# Exploring changes to a nanobody against CutA

The target is the divalent-cation tolerance protein CutA from Actinomycetota.

Target sequence: MTDACVVLTTFENRDQARPVIDALISERLVACVQMMDIESSYTWQGVVEHEPEVLVLIKTTTVVYPMLEKRLAELHPYDVPEILQIPVASGSRAYLAWMAENTR

Starting nanobody: QVQLVESGGGSVQAGGSLRLSCAASGVTFGIFYMGWFRQAPGKQREFVAAINWNDGSTYYADSVKGRFTITRDNAKNTMYLQMDSLKPEDTAVYYCNAFISDEDGPYHAYWGQGTQVTVSS

Modelled complex:
């Protein structure tokens, strides 16, 4: 198990995500962020909905994660945003070192 | 204490225009972003537009591009949303949102109380 994790969250689109992502980067809570267009399916008020969203993959460290979770929840425009931590079991030494250097 | 106050909401017929304002008061360090969200009855709140306070870059939801224009007045800590070619689908409560630093630490998210926009067909 490494000191790294990937954190999942979603936004309506890239432009909605921008202010939140910029804030988290400015606080050095994020080494990098990757985004991909997705379709989310879920039940809302008894109705199944299918909505385009953006999945955001945040590369950070396990030490930083508690603060990242708090700040992401505070800044995120959704009432109940997706915030899921996935521990990184292993990774290349150089990339893991780079992640550590670029977070608090 | 930071407060965001929206104004300019109201009722208009489809094809009409409205201009929303949001004034930020109590700002001691700086504004990072300001933006607009909206919520129609029974729906989740959705992004409308945002402006980066430092460089003036603007961002829009696809559903409003070409019809809505966000601007800022840095001297008054106020942003505006010019809404043209309004459609009944634009009917919602519009919320001002801002990322503002209250010290030289992190930005915090602030929300206004909302202003109703109603577009009748």
């Amino acid at each position: 198990m490494t000191d790294a994790c990937v954190v999942l969250t979603t936004f309506e689109n890239r432009d909605q995500a921008r202010p939140v992502i910029d804030a988290l980067i400015s606080e050095r809570l994020v080494a990098c962020v990757q985004m991909m267009d997705i379709e989310s399916s879920y039940t809302w008020q008894g109705v199944v909905e299918h909505e385009p969203e953006v999945l955001v993959l945040i590369k950070t460290t396990t030490v930083v994660y508690p603060m990242l979770e708090k700040r992401l929840a505070e800044l995120h425009p959704y009432d109940v945003p997706e915030i899921l931590q996935i521990p990184v079991a292993s990774g290349s030494r150089a990339y893991l070192a780079w992640m550590a250097e670029n977070t608090r | 204490q930071v407060q965001l106050v929206e104004s300019g909401g109201g009722s208009v017929q489809a094809g009409g225009s409205l201009r929303l304002s949001c004034a930020a008061s109590g700002v001691t360090f700086g504004i990072f972003y300001m933006g607009w969200f909206r919520q129609a009855p029974g729906k989740q709140r959705e992004f409308v537009a945002a402006i980066n306070w430092n460089d003036g870059s603007t961002y829009y939801a696809d559903s409003v591009k070409g019809r809505f224009t966000i601007t800022r007045d840095n001297a008054k800590n106020t942003m505006y949303l010019q809404m043209d070619s309004l459609k009944p689908e634009d009917t919602a409560v519009y919320y001002c949102n801002a990322f503002i630093s209250d010290e030289d630490g992190p930005y915090h998210a602030y929300w206004g109380q909302g202003t109703q926009v109603t577009v009748s067909s």

Every structure and outcome here is a computed prediction, and none has been tested by experiment.

## Round 1

Is predicted binding lost with Y33W+G56D+F99D+Y107F?

Yes, it declines, and the starting design remains the running best. There, the binder's Y33 rests on target P19 and D22 and hydrogen-bonds to D22, while its F99 covers target P19, V20 and L75. Binder Y107 makes a backbone hydrogen bond to target R71, and G56 has no steady contact. The variant cannot be placed reliably. A charge at 99 plausibly suits that nonpolar patch poorly, but no change is tested alone.

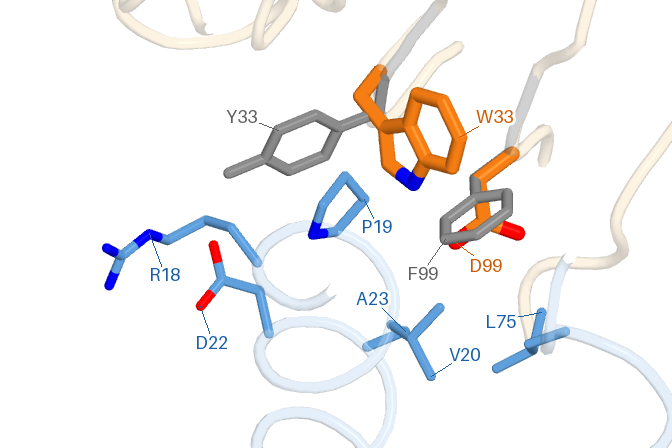
F99D and Y33W, laid onto the earlier pose near target P19, V20, D22 and L75, with old side chains gray, new ones orange and target residues blue. Dashes in these pictures mark polar contacts in a single prediction; the discussion ignores those that don't recur across predictions.

## Round 2

Could F32H+Y33I+Y59H+H108V give the binder a tighter predicted hold on the target?

No, the modelled hold is looser. In the running best, F32 lies against target D22 and A23 next to the binder's Y33, Y59 lies against target D15 and R18, and H108 grazes target R71 and L75. The variant's position is uncertain. It alters three aromatic side chains along one target helix, which may spoil their fit.

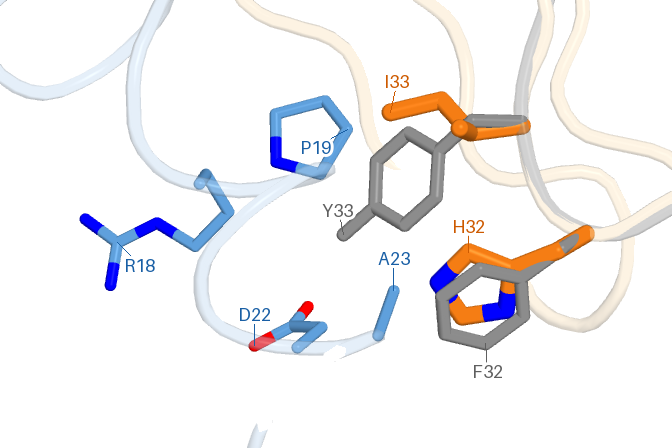
Y33I and F32H, superimposed on the earlier pose beside target R18, P19, D22 and A23.

## Round 3

How does F32L+Y33W+Y59R+Y107H stack up against the running best on predicted binding?

It falls behind. The same three aromatic residues are replaced, along with Y107 in CDR3, and no dependable binding arrangement emerges. Tryptophan may be too bulky against target P19 and D22, and arginine at 59 could be repelled by target R18 despite the nearby D15. Both explanations are conjecture.

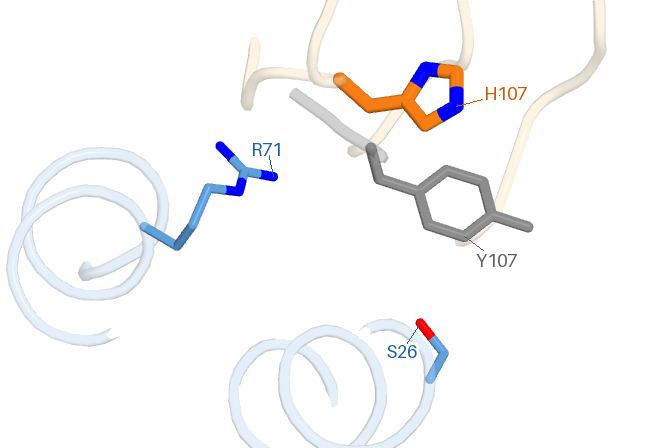
Y107H, laid onto the earlier pose with target S26 and R71.

## Round 4

Does F32Y+Y59F+P106A+Y107P cost the binder any predicted binding?

Yes, computed binding declines. Binder position 32 gains a hydroxyl, 59 loses one, and a proline moves one step along CDR3, where P106 and Y107 both meet target R71. Moving a proline could reshape the loop, but the modelled complex is too uncertain to show the new contacts.

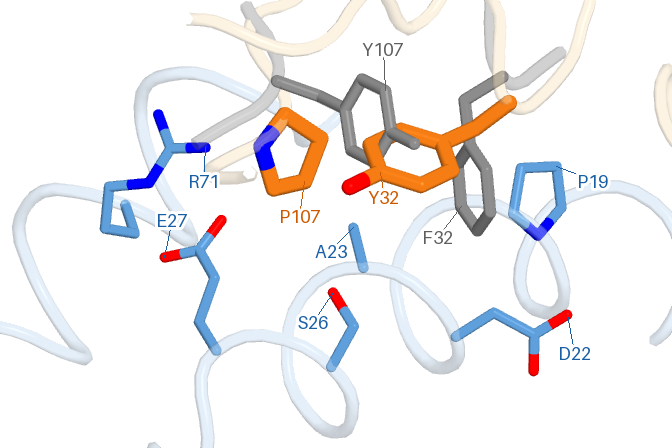
Y107P and F32Y near target D22, A23, E27 and R71.

## Round 5

Could P106D tighten the binder's modelled hold?

Yes, a tighter hold is predicted, and P106D is carried forward. Proline only rests against target R71. Aspartate keeps that contact, also touches target E27, and forms salt bridges with target R71 and R104. Their positive charges probably outweigh repulsion from E27. Nearby, binder Y107 loses its backbone hydrogen bond to R71 but gains contact with target A23, and binder H108 settles against target E74.

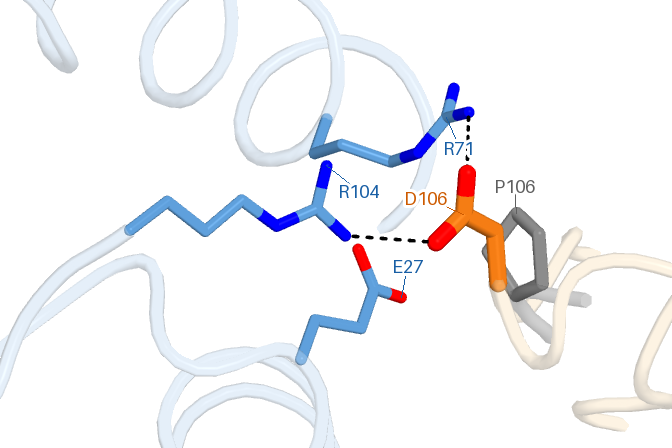
P106D among target E27, R71 and R104.

## Round 6

Where does Y107F stand against the running best on computed binding?

It comes out ahead and joins P106D in the running best. Both tyrosine and phenylalanine lie against target A23 and E27 and make a backbone hydrogen bond to E27, so the contacts do not explain the gain. Perhaps the hydroxyl gives up contact with water without finding a partner.

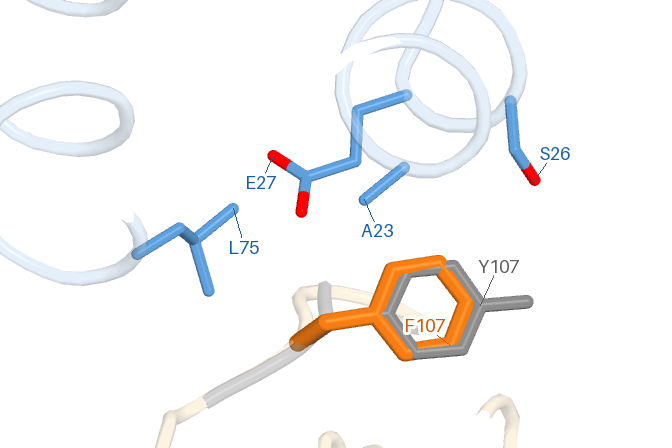
Y107F beside target A23, S26, E27 and L75.

## Round 7

Is binding expected to suffer with F32Y?

Yes, predicted binding drops sharply, so F32 stays. Its ring, in CDR1, sits against target D22 and A23, whereas the tyrosine variant finds no convincing placement. The only difference is a hydroxyl, which suggests that this site lacks either the room or a partner for it.

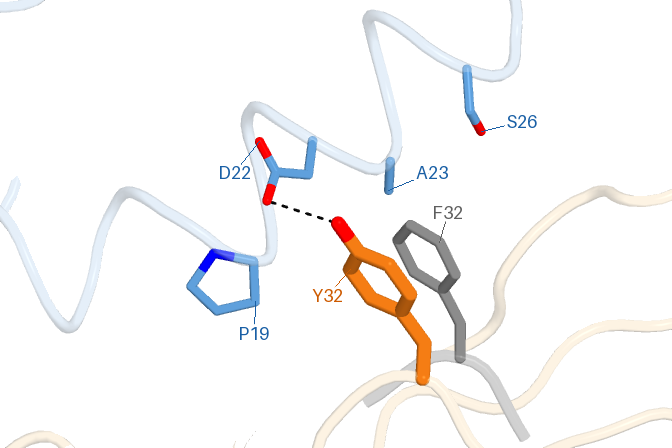
F32Y with target P19, D22, A23 and S26.

## Round 8

Could Y33E give a firmer predicted grip on CutA?

No, the computed grip is far looser. The binder's tyrosine offers a ring to target P19 and a hydrogen bond to target D22. Glutamate has no ring, normally cannot donate that bond, and would bring a negative charge toward D22. This may be why the variant has no well-defined position on the target.

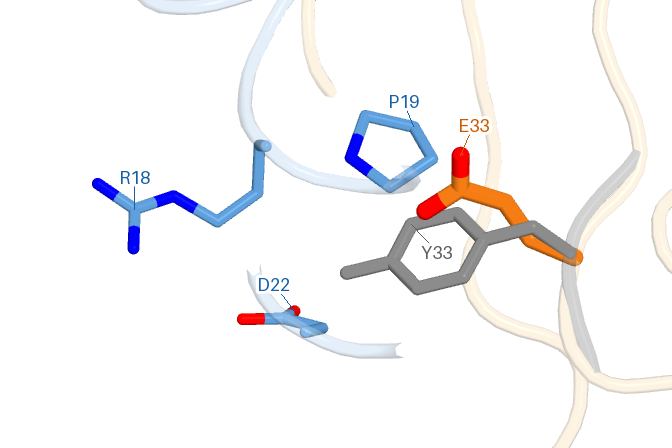
Y33E, superimposed on the earlier pose near target R18, P19 and D22.

## Round 9

How does G30S compare with the running best on predicted binding?

It is roughly level, and the running best keeps glycine. Neither residue at this CDR1 position makes lasting contact with the target, so a small side chain probably has little to add or disturb.

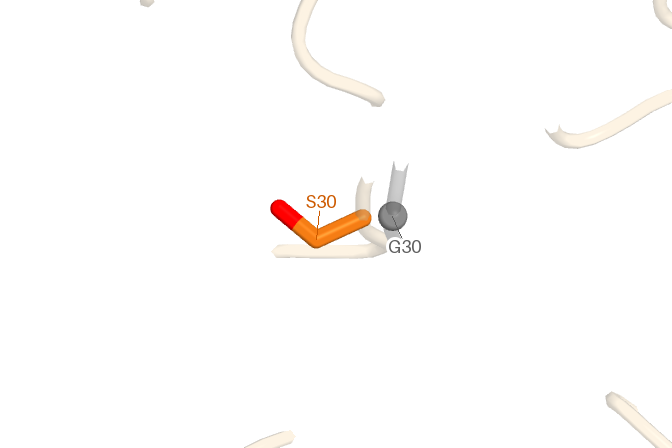
G30S, with no target residue near enough to be drawn.

## Round 10

Is modelled binding lost with Y33M?

Yes, it declines steeply. Methionine is uncharged, yet this variant also cannot be positioned with confidence, so charge alone is unlikely to explain the sensitivity of binder position 33. A flexible nonpolar chain apparently cannot replace tyrosine's flat ring on target P19 and its hydrogen bond to target D22.

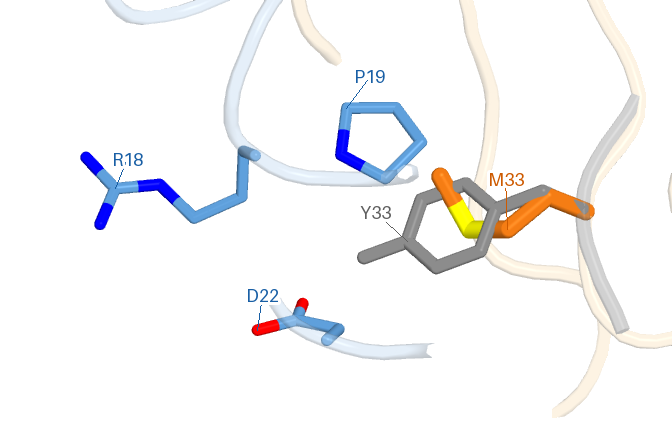
Y33M beside target R18, P19 and D22.

## Round 11

Could Y33F+N52H+Y59S+D106N strengthen the predicted hold?

No, the modelled hold is much weaker. The binder gives up the Y33 hydroxyl by target D22, the Y59 ring on target D15 and R18, and the D106 charge that pairs with target R71 and R104. Its N52 only brushes D22 to begin with. Without a trustworthy structure or separate tests, the blame cannot be divided.

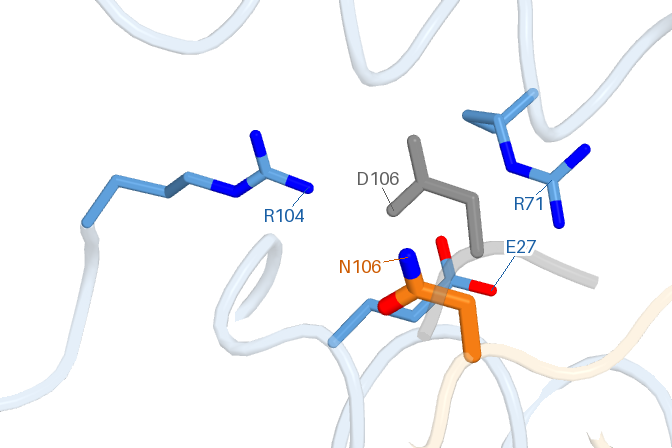
D106N with target E27, R71 and R104.

## Round 12

How does A50T+F99I+S101L+G105R measure up to the running best on predicted binding?

It moves ahead, and all four changes are carried forward. In CDR2, T50 rests on target P19, which alanine hardly reaches. In CDR3, I99 keeps phenylalanine's contacts with target P19, V20 and L75. Binder position 101 still has no steady contact, and 105 still only skims target E27. Framework W111 gains contact with target P77. A closer nonpolar fit around P19 is a reasonable inference, but no single change can take the credit.

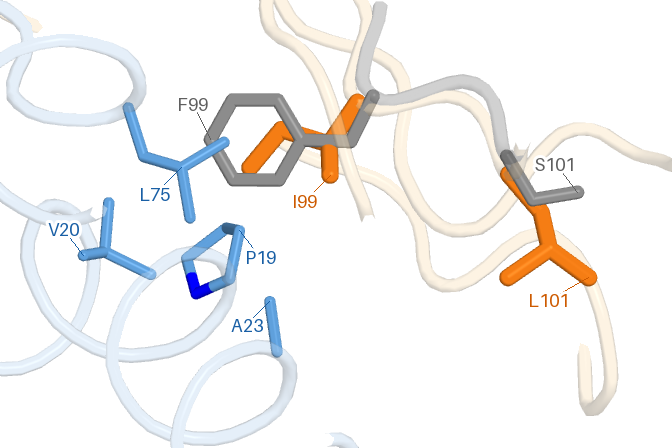
F99I and S101L, shown with target P19, V20, A23 and L75.

## Round 13

Does predicted binding fall with F32L+Y59E+D106N+F107Y?

Yes, by a large margin. Binder L32 still meets target D22 and A23. Binder E59 forms a salt bridge with target R18 but sits near the like-charged D15. Binder N106 loses the salt bridges to target R71 and R104, while Y107 adds a backbone hydrogen bond to R71. Elsewhere, binder T50 loses target P19, and binder H108 loses its hydrogen bond to target E74. Undoing the gains of rounds 5 and 6 probably contributes.

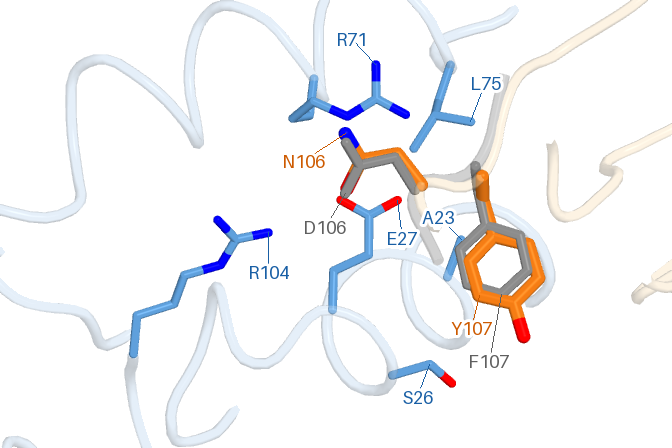
F107Y and D106N near target A23, E27, R71 and R104.

## Round 14

Could R105P give the binder a tighter computed hold?

No, a looser one is predicted, so R105 stays. The arginine only grazes target E27, and proline grazes target E27 and R104. The clearer differences lie elsewhere: binder I99 loses target L75 and binder H108 loses its hydrogen bond to target E74, although binder Y33 gains target R18. Proline's constrained backbone may pull CDR3 out of shape.

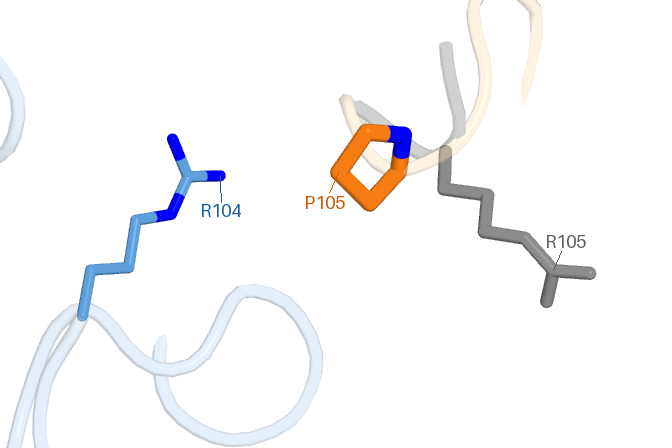
R105P beside target R104.

## Round 15

How does Y33H fare against the running best on modelled binding?

It lands far behind. Histidine is aromatic and can donate a hydrogen bond, but it is shorter than tyrosine and may be unable to rest on target P19 while reaching target D22. The variant's placement is too doubtful to confirm this.

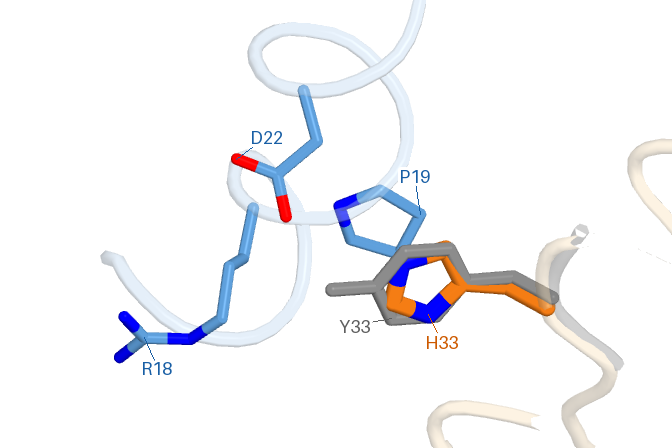
Y33H with target R18, P19 and D22.

## Round 16

Is predicted binding lost with Y33E, now that the changes from round 12 are in place?

Yes, it again falls heavily, and again no reliable complex emerges. The added contact between binder T50 and target P19 does not appear to make up for replacing tyrosine with a negative charge beside target D22.

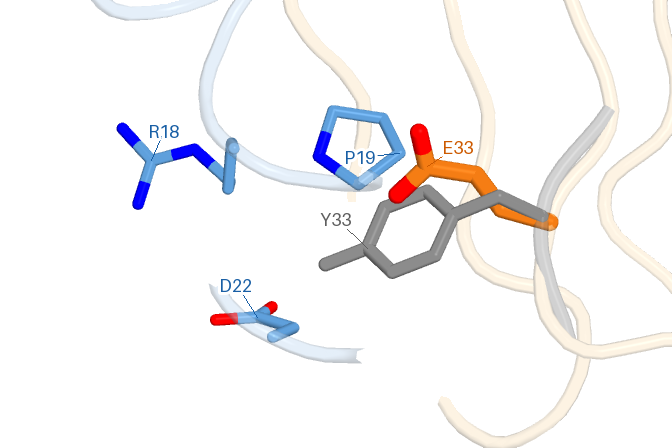
Y33E, laid onto the earlier pose alongside target R18, P19 and D22.

## Round 17

Might F32L+Y33L+T50D+R105T tighten the expected grip?

No, the predicted grip is far looser. Both CDR1 rings on target P19, D22 and A23 become leucines, and binder position 50 would present a charge to the nonpolar P19. Binder R105 has little direct contact to lose. The new contacts cannot be read with confidence, though the single changes at 33 suggest that losing tyrosine could be enough.

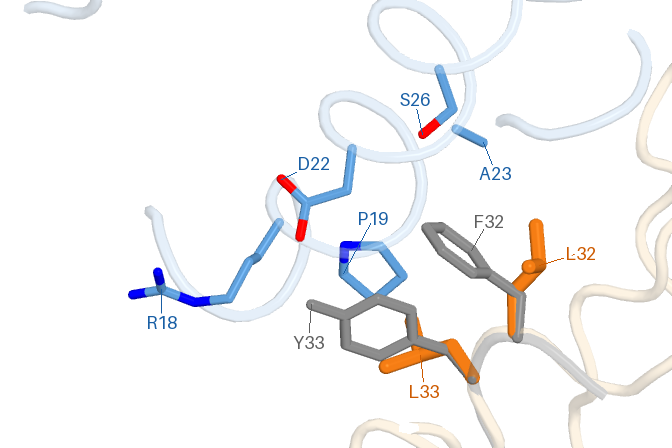
F32L and Y33L, superimposed on the earlier pose near target P19, D22 and A23.

## Round 18

How does Y33H+R105L+D106S+F107Y stack up against the running best on computed binding?

It trails by a long way. Binder H33 touches target P19 but loses D22, as its shorter reach would suggest. Binder S106 forms no salt bridges, L105 has no steady contact, and the T50 contact with target P19 and the H108 hydrogen bond to target E74 disappear. New backbone hydrogen bonds, from Y107 to target R71 and from G42 to target W44, apparently cannot compensate, nor can a new contact between F47 and target N13.

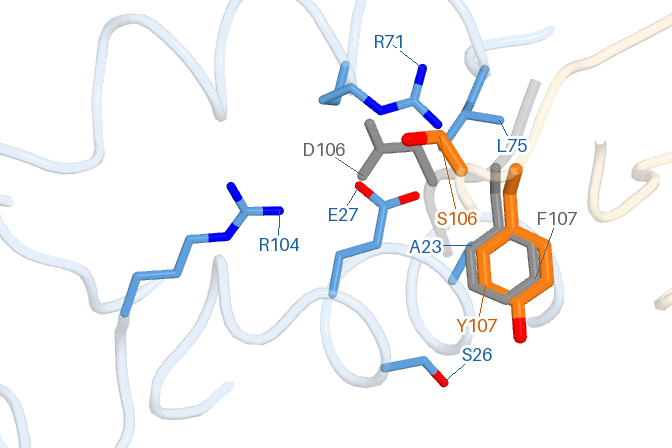
F107Y and D106S among target A23, E27, R71 and R104.

## The final design and what CutA favors

The best design overall comes from round 12. It carries A50T+F99I+S101L+G105R+P106D+Y107F, has a confidently modelled interface, and is predicted to bind far better than the starting nanobody.

Final sequence: QVQLVESGGGSVQAGGSLRLSCAASGVTFGIFYMGWFRQAPGKQREFVATINWNDGSTYYADSVKGRFTITRDNAKNTMYLQMDSLKPEDTAVYYCNAIILDEDRDFHAYWGQGTQVTVSS

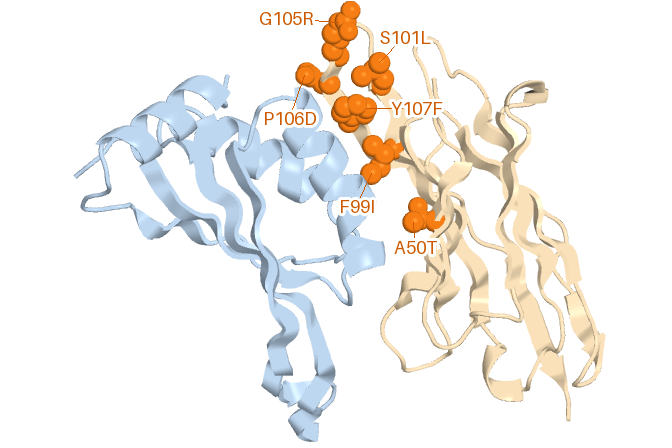
The whole final complex, with the target pale blue, the binder pale orange and the side chains that differ from the start as orange spheres.

Along the target helix from D15 to E27, the predictions favor aromatic binder residues. Position 33 prefers tyrosine, which lies on target P19 and hydrogen-bonds to D22, while 32 and 107 prefer phenylalanine to tyrosine beside target A23. Binder Y59 covers target D15 and R18, though it is never changed alone.

The predictions also favor aspartate at binder position 106, facing target R71 and R104. The nonpolar patch of target P19, V20 and L75 accepts I99, with T50 and A109 alongside, although I99 and T50 are supported only as part of a group. Binder H108 hydrogen-bonds to target E74. The unchanged framework adds F37 and W111 on target P77, F47 on target D15 and Q16, Q44 on target W44, and an R45 salt bridge to target D79.

The predictions argue against replacing the binder's Y33, adding a hydroxyl to the ring at 32 or 107, or putting proline at 105. Less firmly, because the evidence comes from combined changes, they also argue against neutralizing D106 or placing a negative charge at 50 or 99.